# Tuning a minibinder against odorant binding protein 17

A lone arginine sits in a loop at the binding site on odorant binding protein 17 from Tenebrionidae, the darkling beetles. The rest of the site is mostly helical and mixes hydrophobic, polar and acidic side chains. Our helical minibinder has 75 residues and starts with its first and third helices against this surface. Every structure here is predicted, and every verdict on binding is computed from those models rather than measured.

The target: MKSTWFFLLLACSLTCALDQEFVDEFLEKMQEFGAQCAEETDATSDDIAELIARKLPPSTHEGKCMIFCMQKKFNMMKENGGIDRAGAIAALKPLQKADPELHQKVLKIFVTCGMRVKPSPDPCDTATELALCGKKEAEAIGLEDALLT

The starting binder: SVFRVIWRVVLTLIYFTVRIKKYKRRGGKGSPAEKKELEELLDALEKEVSEAPELSPAIKKHFKKAIERLRKELN

Structure prediction before any mutation:
């Protein structure tokens, strides 16, 4: 689901007719934060290959911590594993103008999963559970089919 | 779909960043065989980006720029 979440943010950048500078900046942040997170979590190239394949949950703790680290870098999750609601709203703001219907669907997934997922003592597990919840919720409303096919 | 392609390309760029950093850490230039492998994989990724009908010209430009930066870092 964190991967679905980032996927949805990429959709905003691609479908919103945003200028080239904004698209370049968002994609560069994805790449830069990904490299930083791989170093911080000691994720291997195999862990990253598993994320490329979109296998959830990750088979390693380092893969789970990649998800958590990326959520922190995008200001969607706090250091303690708590959800940063203001950060998530800010990250979705470009989508609100570009595709209000999609924005409402994505925001509903975030709110629903934030309320349903119990915090774990290990925030890497919490982040993984959020990713799984959001994947399930996106499938339930047909969003994943439109975005992933 | 465009989202699946972008997801794969972005994470593949991250994968190469990790691999190239490890390659350079081992004395700045690891084995010639590993360097050749990484160059071939970067060439394959660039071909995939260039040929992907799902990607707009703007996104193709961004990814090609990122690939070129990795080539420079590898050398």
């Amino acid at each position: 689901m964190k991967s679905t979440w980032f996927f949805l943010l990429l959709a905003c950048s691609l479908t919103c007719a945003l200028d080239q500078e904004f698209v370049d900046e968002f994609l560069e942040k994805m790449q830069e934060f990904g490299a930083q997170c791989a170093e911080e979590t000691d994720a291997t190239s195999d862990d990253i290959a598993e994320l490329i394949a979109r296998k959830l949950p990750p088979s390693t703790h380092e893969g789970k911590c990649m998800i958590f680290c990326m959520q922190k870098k995008f200001n969607m999750m706090k250091e303690n594993g708590g959800i940063d609601r203001a950060g998530a709203i800010a990250a979705l703001k470009p989508l609100q103008k570009a595709d209000p219907e999609l924005h409402q669907k994505v925001l509903k997934i975030f709110v629903t999963c934030g309320m349903r997922v119990k915090p774990s003592p290990d925030p890497c597990d919490t982040a993984t559970e959020l990713a799984l919840c959001g994947k399930k919720e996106a499938e339930a409303i047909g969003l994943e089919d439109a975005l992933l096919t | 779909s465009v989202f699946r392609v972008i997801w794969r390309v972005v994470l593949t760029l991250i994968y190469f960043t990790v691999r190239i950093k490890k390659y350079k850490r081992r004395g700045g230039k690891g084995s010639p065989a590993e360097k050749k492998e990484l160059e071939e994989l970067l060439d394959a990724l660039e071909k995939e980006v260039s040929e992907a009908p799902e990607l707009s010209p703007a996104i193709k430009k961004h990814f090609k720029k990122a690939i070129e930066r990795l080539r420079k870092e590898l050398n």

Each mutant is made from, and compared with, the parent sequence, meaning the best design so far.

## 1. Positions 2 and 11

This mutant changes V to P at position 2 and L to R at position 11, both in the first helix. In the parent, V2 rests on the target's L14, and L11 on its L51 and I52. What happens to binding?

It probably deteriorates sharply, and the model cannot place the mutant with confidence. Proline can disturb a helix, and arginine brings a charge to a hydrophobic patch. Either could be responsible, and neither is kept.

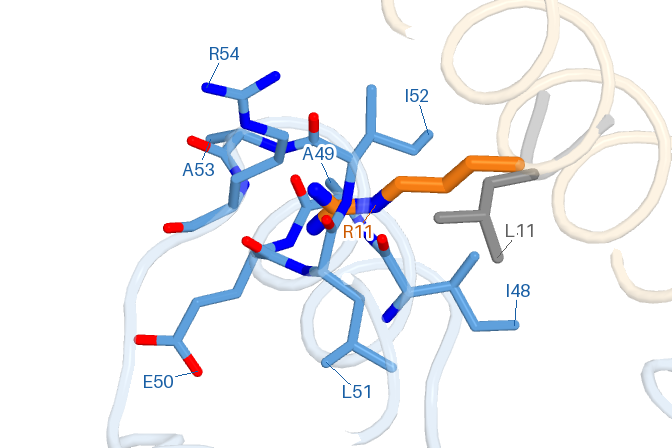
L to R at position 11, laid onto the parent's pose near target residues I48 to R54, with the old side chain gray, the new one orange and the target's residues blue. The close-ups each come from a single predicted structure, whose polar contacts are dashed; a bond that most other predictions lack is treated as absent in the text.

## 2. Position 1

Next comes S to M at position 1, in the loop at the binder's tip, where S1 forms a backbone-to-backbone hydrogen bond with the target's T149. Does this mutant bind less well than the parent sequence?

Yes, the prediction is weaker binding. The methionine only grazes the target's D145. The binder's R4 picks up T149, but its F3 leaves the target's L147, and its W7 loses a hydrogen bond to the backbone of the target's L51. The longer side chain may unsettle this end of the helix, and serine stays.

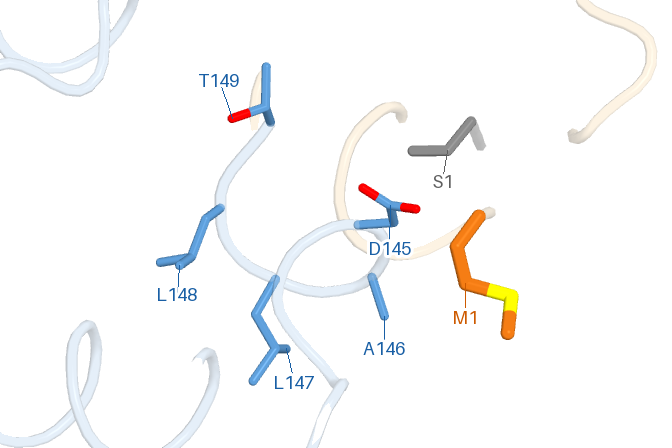
S to M at position 1, with target residues D145 to T149.

## 3. Position 21

Further along the first helix, K21 forms a salt bridge with the target's E39. Does K to W at position 21 cost us anything?

Yes, the predicted loss is large, and no reliable pose emerges. An exposed salt bridge is often worth little, so the likelier problem is fitting a bulky ring beside E39. The parent is unchanged.

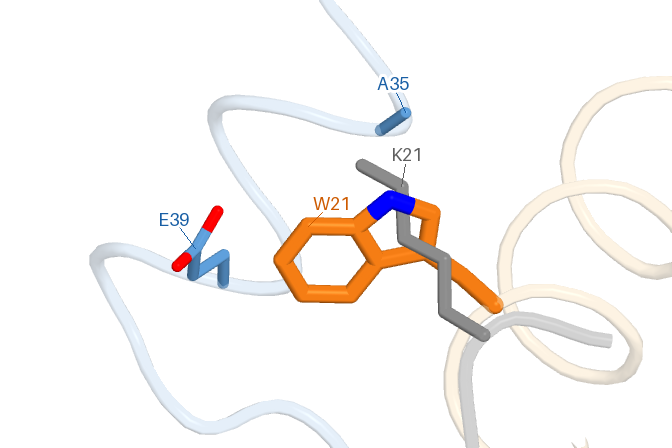
K to W at position 21, with the target's A35 and E39.

## 4. Position 66

In the third helix, A66 just reaches the target's Q31. With A to S at position 66, does the binder retain less affinity?

No, it is predicted to hold more. S66 forms a hydrogen bond with Q31, which the binder's H62 already engages in the starting design. A hydroxyl adds little bulk and gives the glutamine's amide another partner, which plausibly explains the gain. This mutant becomes the parent sequence.

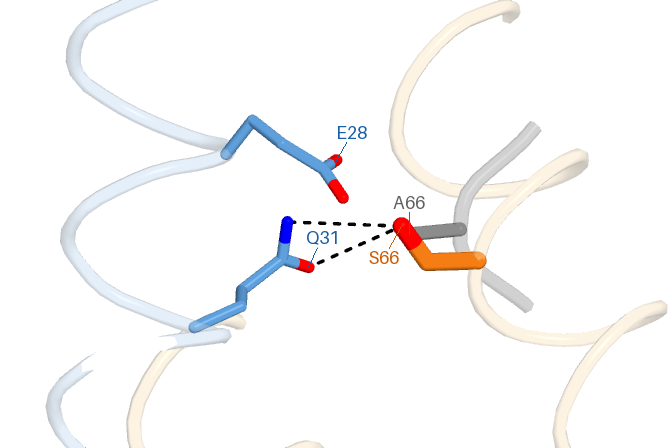
A to S at position 66, with the target's E28 and Q31.

## 5. Positions 3 and 58

Here we have F to Y at position 3 and A to M at position 58. F3, in the first helix, lies against the target's F7, L10 and L148, while A58, in the third, meets its Q20. If we order this mutant, should we expect better or worse binding?

Neither, as it is predicted to be about the same. Y3 moves to the target's D145, and M58 touches Q20 and V23, with a backbone hydrogen bond to Q20. The binder's W7 loses its bond to the target's L51 and its contact with R54. Gains and losses may cancel, and neither mutation is adopted.

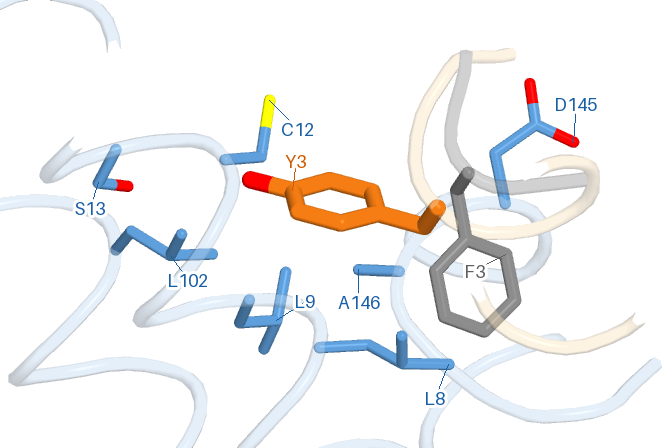
F to Y at position 3, with target residues including L8, L9, L102 and D145.

## 6. Positions 3 and 21

Now F to Y at position 3 is paired with K to H at position 21. In this parent, F3 contacts the target's F7, L10 and L148, and K21 only brushes its E39. Is binding impaired?

Yes, according to the prediction. Y3 settles on the target's L147, and H21 finds no lasting partner. The binder's Y15 gains the target's A49, while its W7 trades L51's hydrogen bond and R54 for M30. The tyrosine has not been tried alone, so we cannot divide the blame, and both mutations are dropped.

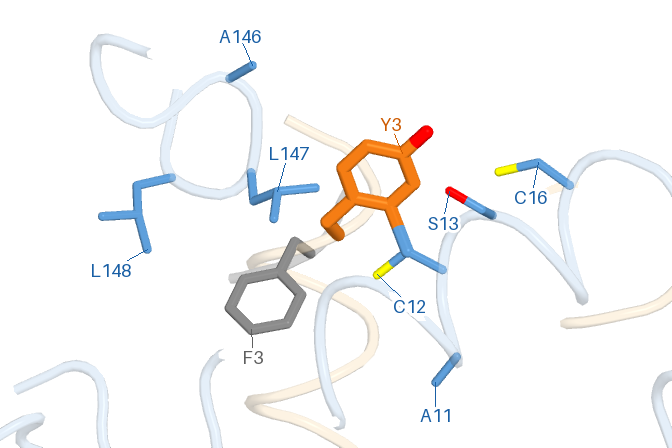
F to Y at position 3, with target residues including A11, C12, L147 and L148.

## 7. Position 14

Midway along the first helix, I14 fits against the target's G34 and I48. What happens to binding with I to Y at position 14?

It probably falls a long way, and the model finds no convincing arrangement of the complex. Glycine leaves a shallow hollow on a helix, which likely suits a compact hydrophobic side chain better than a long ring with a polar tip. Isoleucine stays.

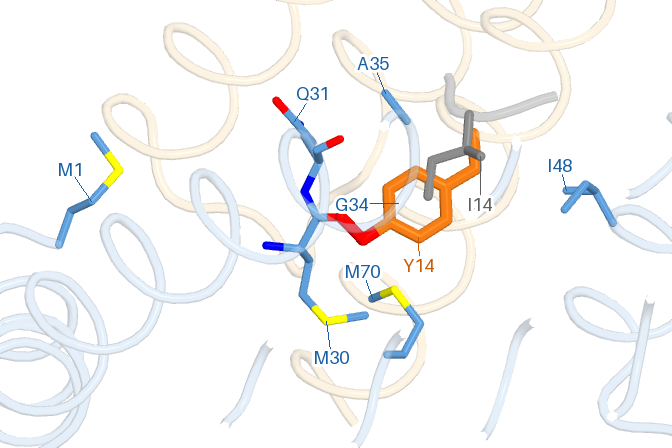
I to Y at position 14, with target residues including M30, Q31, G34 and I48.

## 8. Position 59

In the third helix, I59 leans on the target's L27. With I to A at position 59, does the mutant bind less well?

No, it is expected to bind about as well. A59 only skims the target's V23 and L27, but the binder's W7 gains contact with L51, its A58 reaches V23, and its K65 forms a salt bridge with D24. These may offset the lost packing. Without a gain, the parent stands.

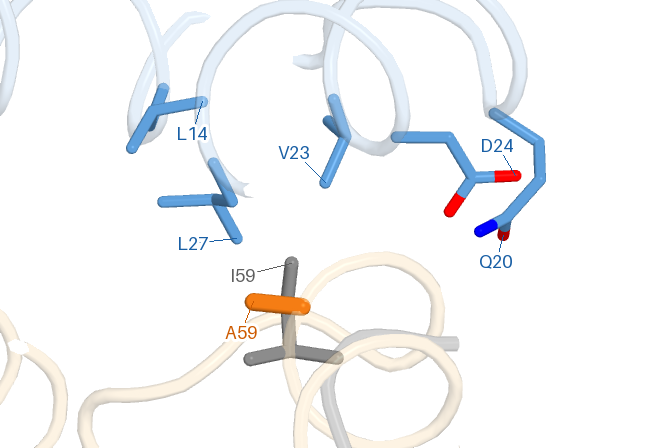
I to A at position 59, with target residues including V23, D24 and L27.

## 9. Positions 4 and 13

This mutant carries R to E at position 4 and L to F at position 13, both in the first helix. R4 touches the target's L148 and sits near the like charge of its R54, while L13 lies against its Q31. Does the pair cost us anything?

Yes, some predicted binding is lost. E4 touches R54 without forming a salt bridge, F13 stays against Q31, and the binder's R25 loses a salt bridge to the target's E39. Removing a repulsion sounds helpful, but the contacts do not show which mutation does the harm. Neither is kept.

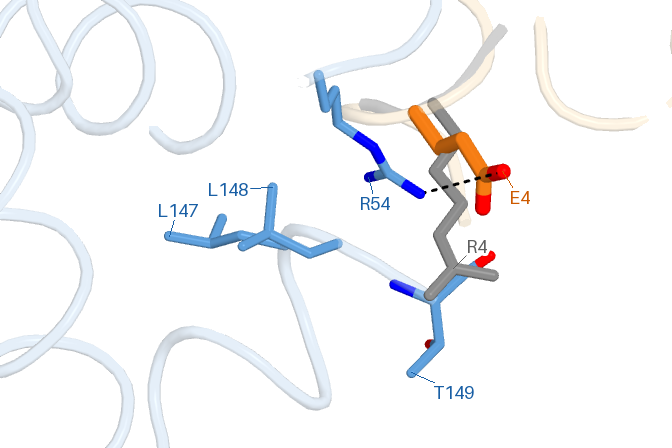
R to E at position 4, with the target's R54, L147, L148 and T149.

## 10. Position 58

The binder's A58 touches the target's Q20. Does A to V at position 58 leave it with less affinity?

No, computed affinity is about the same. V58 still meets Q20, and the binder's R4 gains a contact with the target's R54. As with methionine earlier, extra bulk brings no net gain, which suggests a tolerant edge of the interface. Alanine remains.

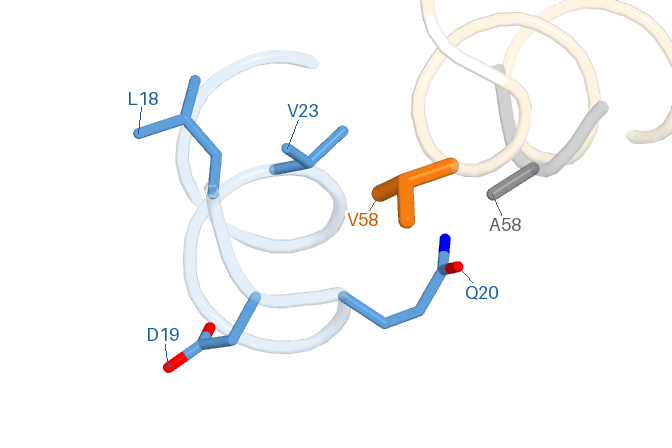
A to V at position 58, with the target's L18, D19, Q20 and V23.

## 11. Position 6

In the first helix, I6 nestles against the target's L10 and L14. Would a mutant with I to F at position 6 be a better or worse one to order?

Much worse, by prediction. F6 contacts the target's L27 instead. The binder's L11 loses the target's L51, and its W7 gains M30 but gives up R54 and the hydrogen bond to L51. The larger ring probably disturbs the seating of the helix, so the parent stands.

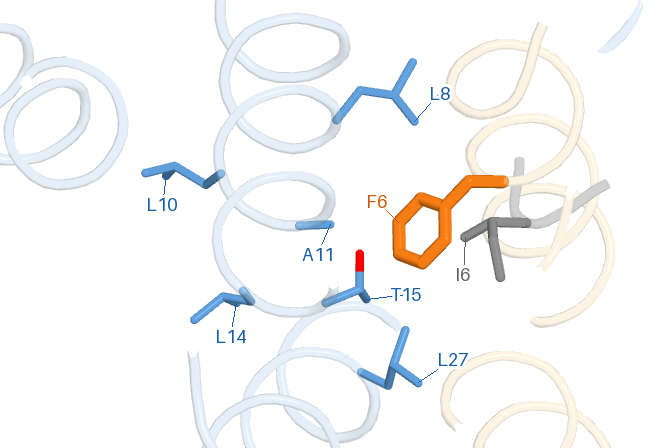
I to F at position 6, with target residues including L10, L14 and L27.

## 12. Position 6 again

The same isoleucine, resting on the target's L10 and L14, now changes from I to N at position 6. Is binding impaired?

Yes, the model predicts weaker binding, though the drop is smaller than with phenylalanine. The pose shifts, and N6 meets the target's L27. The binder's F3 reaches L102 and its V10 reaches Q31, while its W7 again exchanges R54 and the L51 bond for M30. This position seems to need both moderate size and a nonpolar surface, and isoleucine is retained.

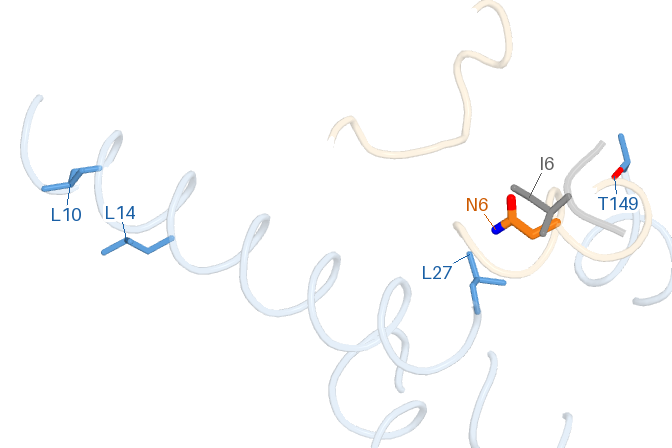
I to N at position 6, with the target's L10, L14, L27 and T149.

## 13. Position 7

W7, in the first helix, touches the target's M1, K2 and R54 and donates a hydrogen bond to the backbone of its L51. What happens to binding with W to R at position 7?

It probably improves. R7 keeps the L51 bond and lies against R54 despite their like charges. The binder's Y15 gains the target's A49, and its R4 is no longer close to R54. A flexible hydrogen-bond donor may let the helix settle more comfortably, though the contacts do not fully explain the gain. This is the new parent sequence.

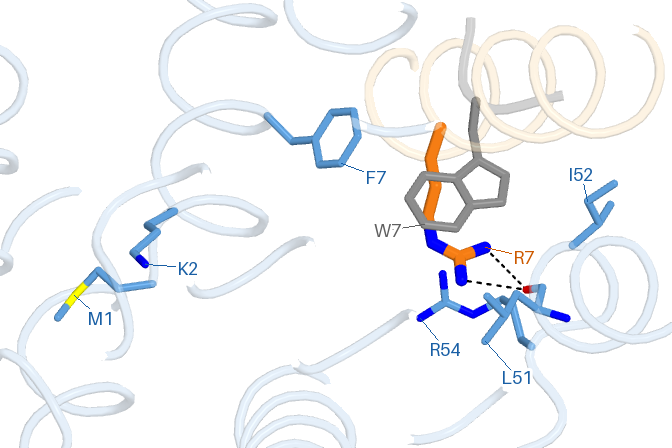
W to R at position 7, with target residues including M1, K2, L51 and R54.

## 14. Position 8

Next door, R8 lies against the target's I52. With R to F at position 8, does the mutant bind less well?

No, modelled binding holds level. F8 also rests on I52, so the ring apparently offers no more than the carbon stem of arginine does. The mutation is not carried forward.

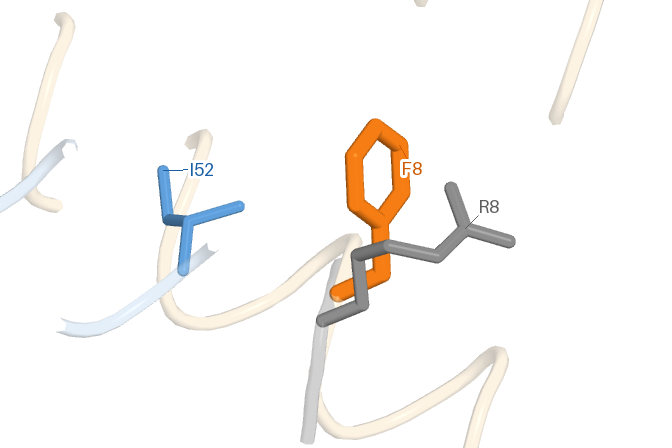
R to F at position 8, with the target's I52.

## 15. Position 21 again

In the current parent, K21 forms a salt bridge with the target's E39. Does K to T at position 21 cost us anything?

No, predicted binding holds, even though T21 has no consistent contact with the target. The bridge appears dispensable, which supports bulk as the trouble with tryptophan. Lysine stays, since nothing is gained.

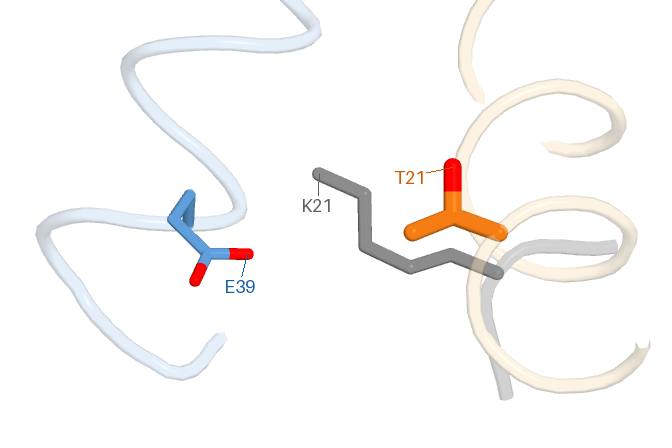
K to T at position 21, with the target's E39.

## 16. Positions 8 and 59

This mutant combines R to K at position 8 with I to A at position 59. R8 rests on the target's I52, and I59 on its L27. Does it retain less affinity than the parent sequence?

No, it is predicted to hold more. K8 and A59 only graze those partners. The binder's F3 gains the target's V23 and L147 and its V10 gains Q31, while its R69 loses a salt bridge with E28. Smaller side chains may let the first helix seat better. The alanine alone was neutral in an earlier parent and the lysine is untested alone, so the credit goes to the pair, and both are kept.

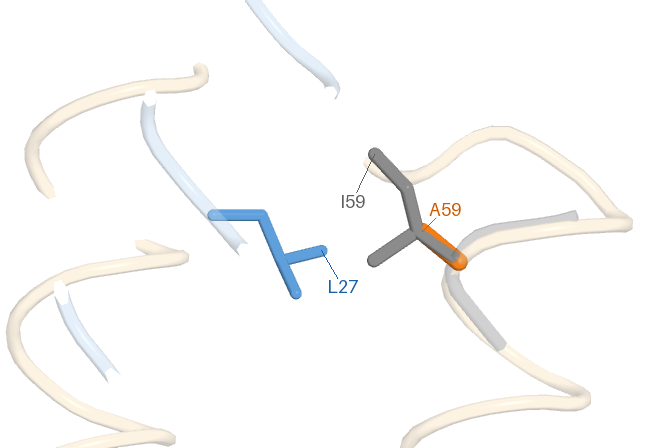
I to A at position 59, with the old binder laid onto the new pose beside the target's L27.

## What this target wants

The best design overall carries W to R at position 7, R to K at position 8, I to A at position 59 and A to S at position 66. It is predicted to bind far better than the starting binder, with a confidently modelled interface.

Its sequence: SVFRVIRKVVLTLIYFTVRIKKYKRRGGKGSPAEKKELEELLDALEKEVSEAPELSPAAKKHFKKSIERLRKELN

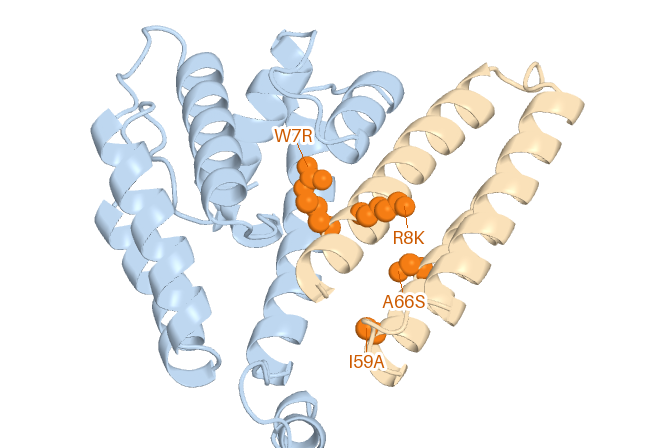
The whole final complex, with the target pale blue, the binder pale orange and the side chains that differ from the start as orange spheres.

The predictions favor a hydrophobic face on the binder's first helix. F3 sits among the target's F22, V23, F26 and L147, I6 against F26 and L27, V10 against M30 and Q31, L11 against L51 and I52, and I14 against G34, A35 and I48. The binder's Y15 and V18 extend this face to the target's S45, and F63 in its third helix covers L27.

They also favor well-placed polar partners. Arginine at position 7 bonds to the backbone of the target's L51, and H62 and a small hydroxyl at position 66 bond to its Q31. The binder's R4 and K21 pair with the target's E144 and E39, though the latter bridge seems optional. Positions 8, 58 and 59 are more forgiving, with lysine at 8 and alanine at 59 favored together.

The models argue most strongly against large aromatic rings at positions 6, 14 and 21, and against proline at 2 combined with arginine at 11. They also disfavor asparagine at 6, methionine at 1, tyrosine at 3 with histidine at 21, and glutamate at 4 with phenylalanine at 13.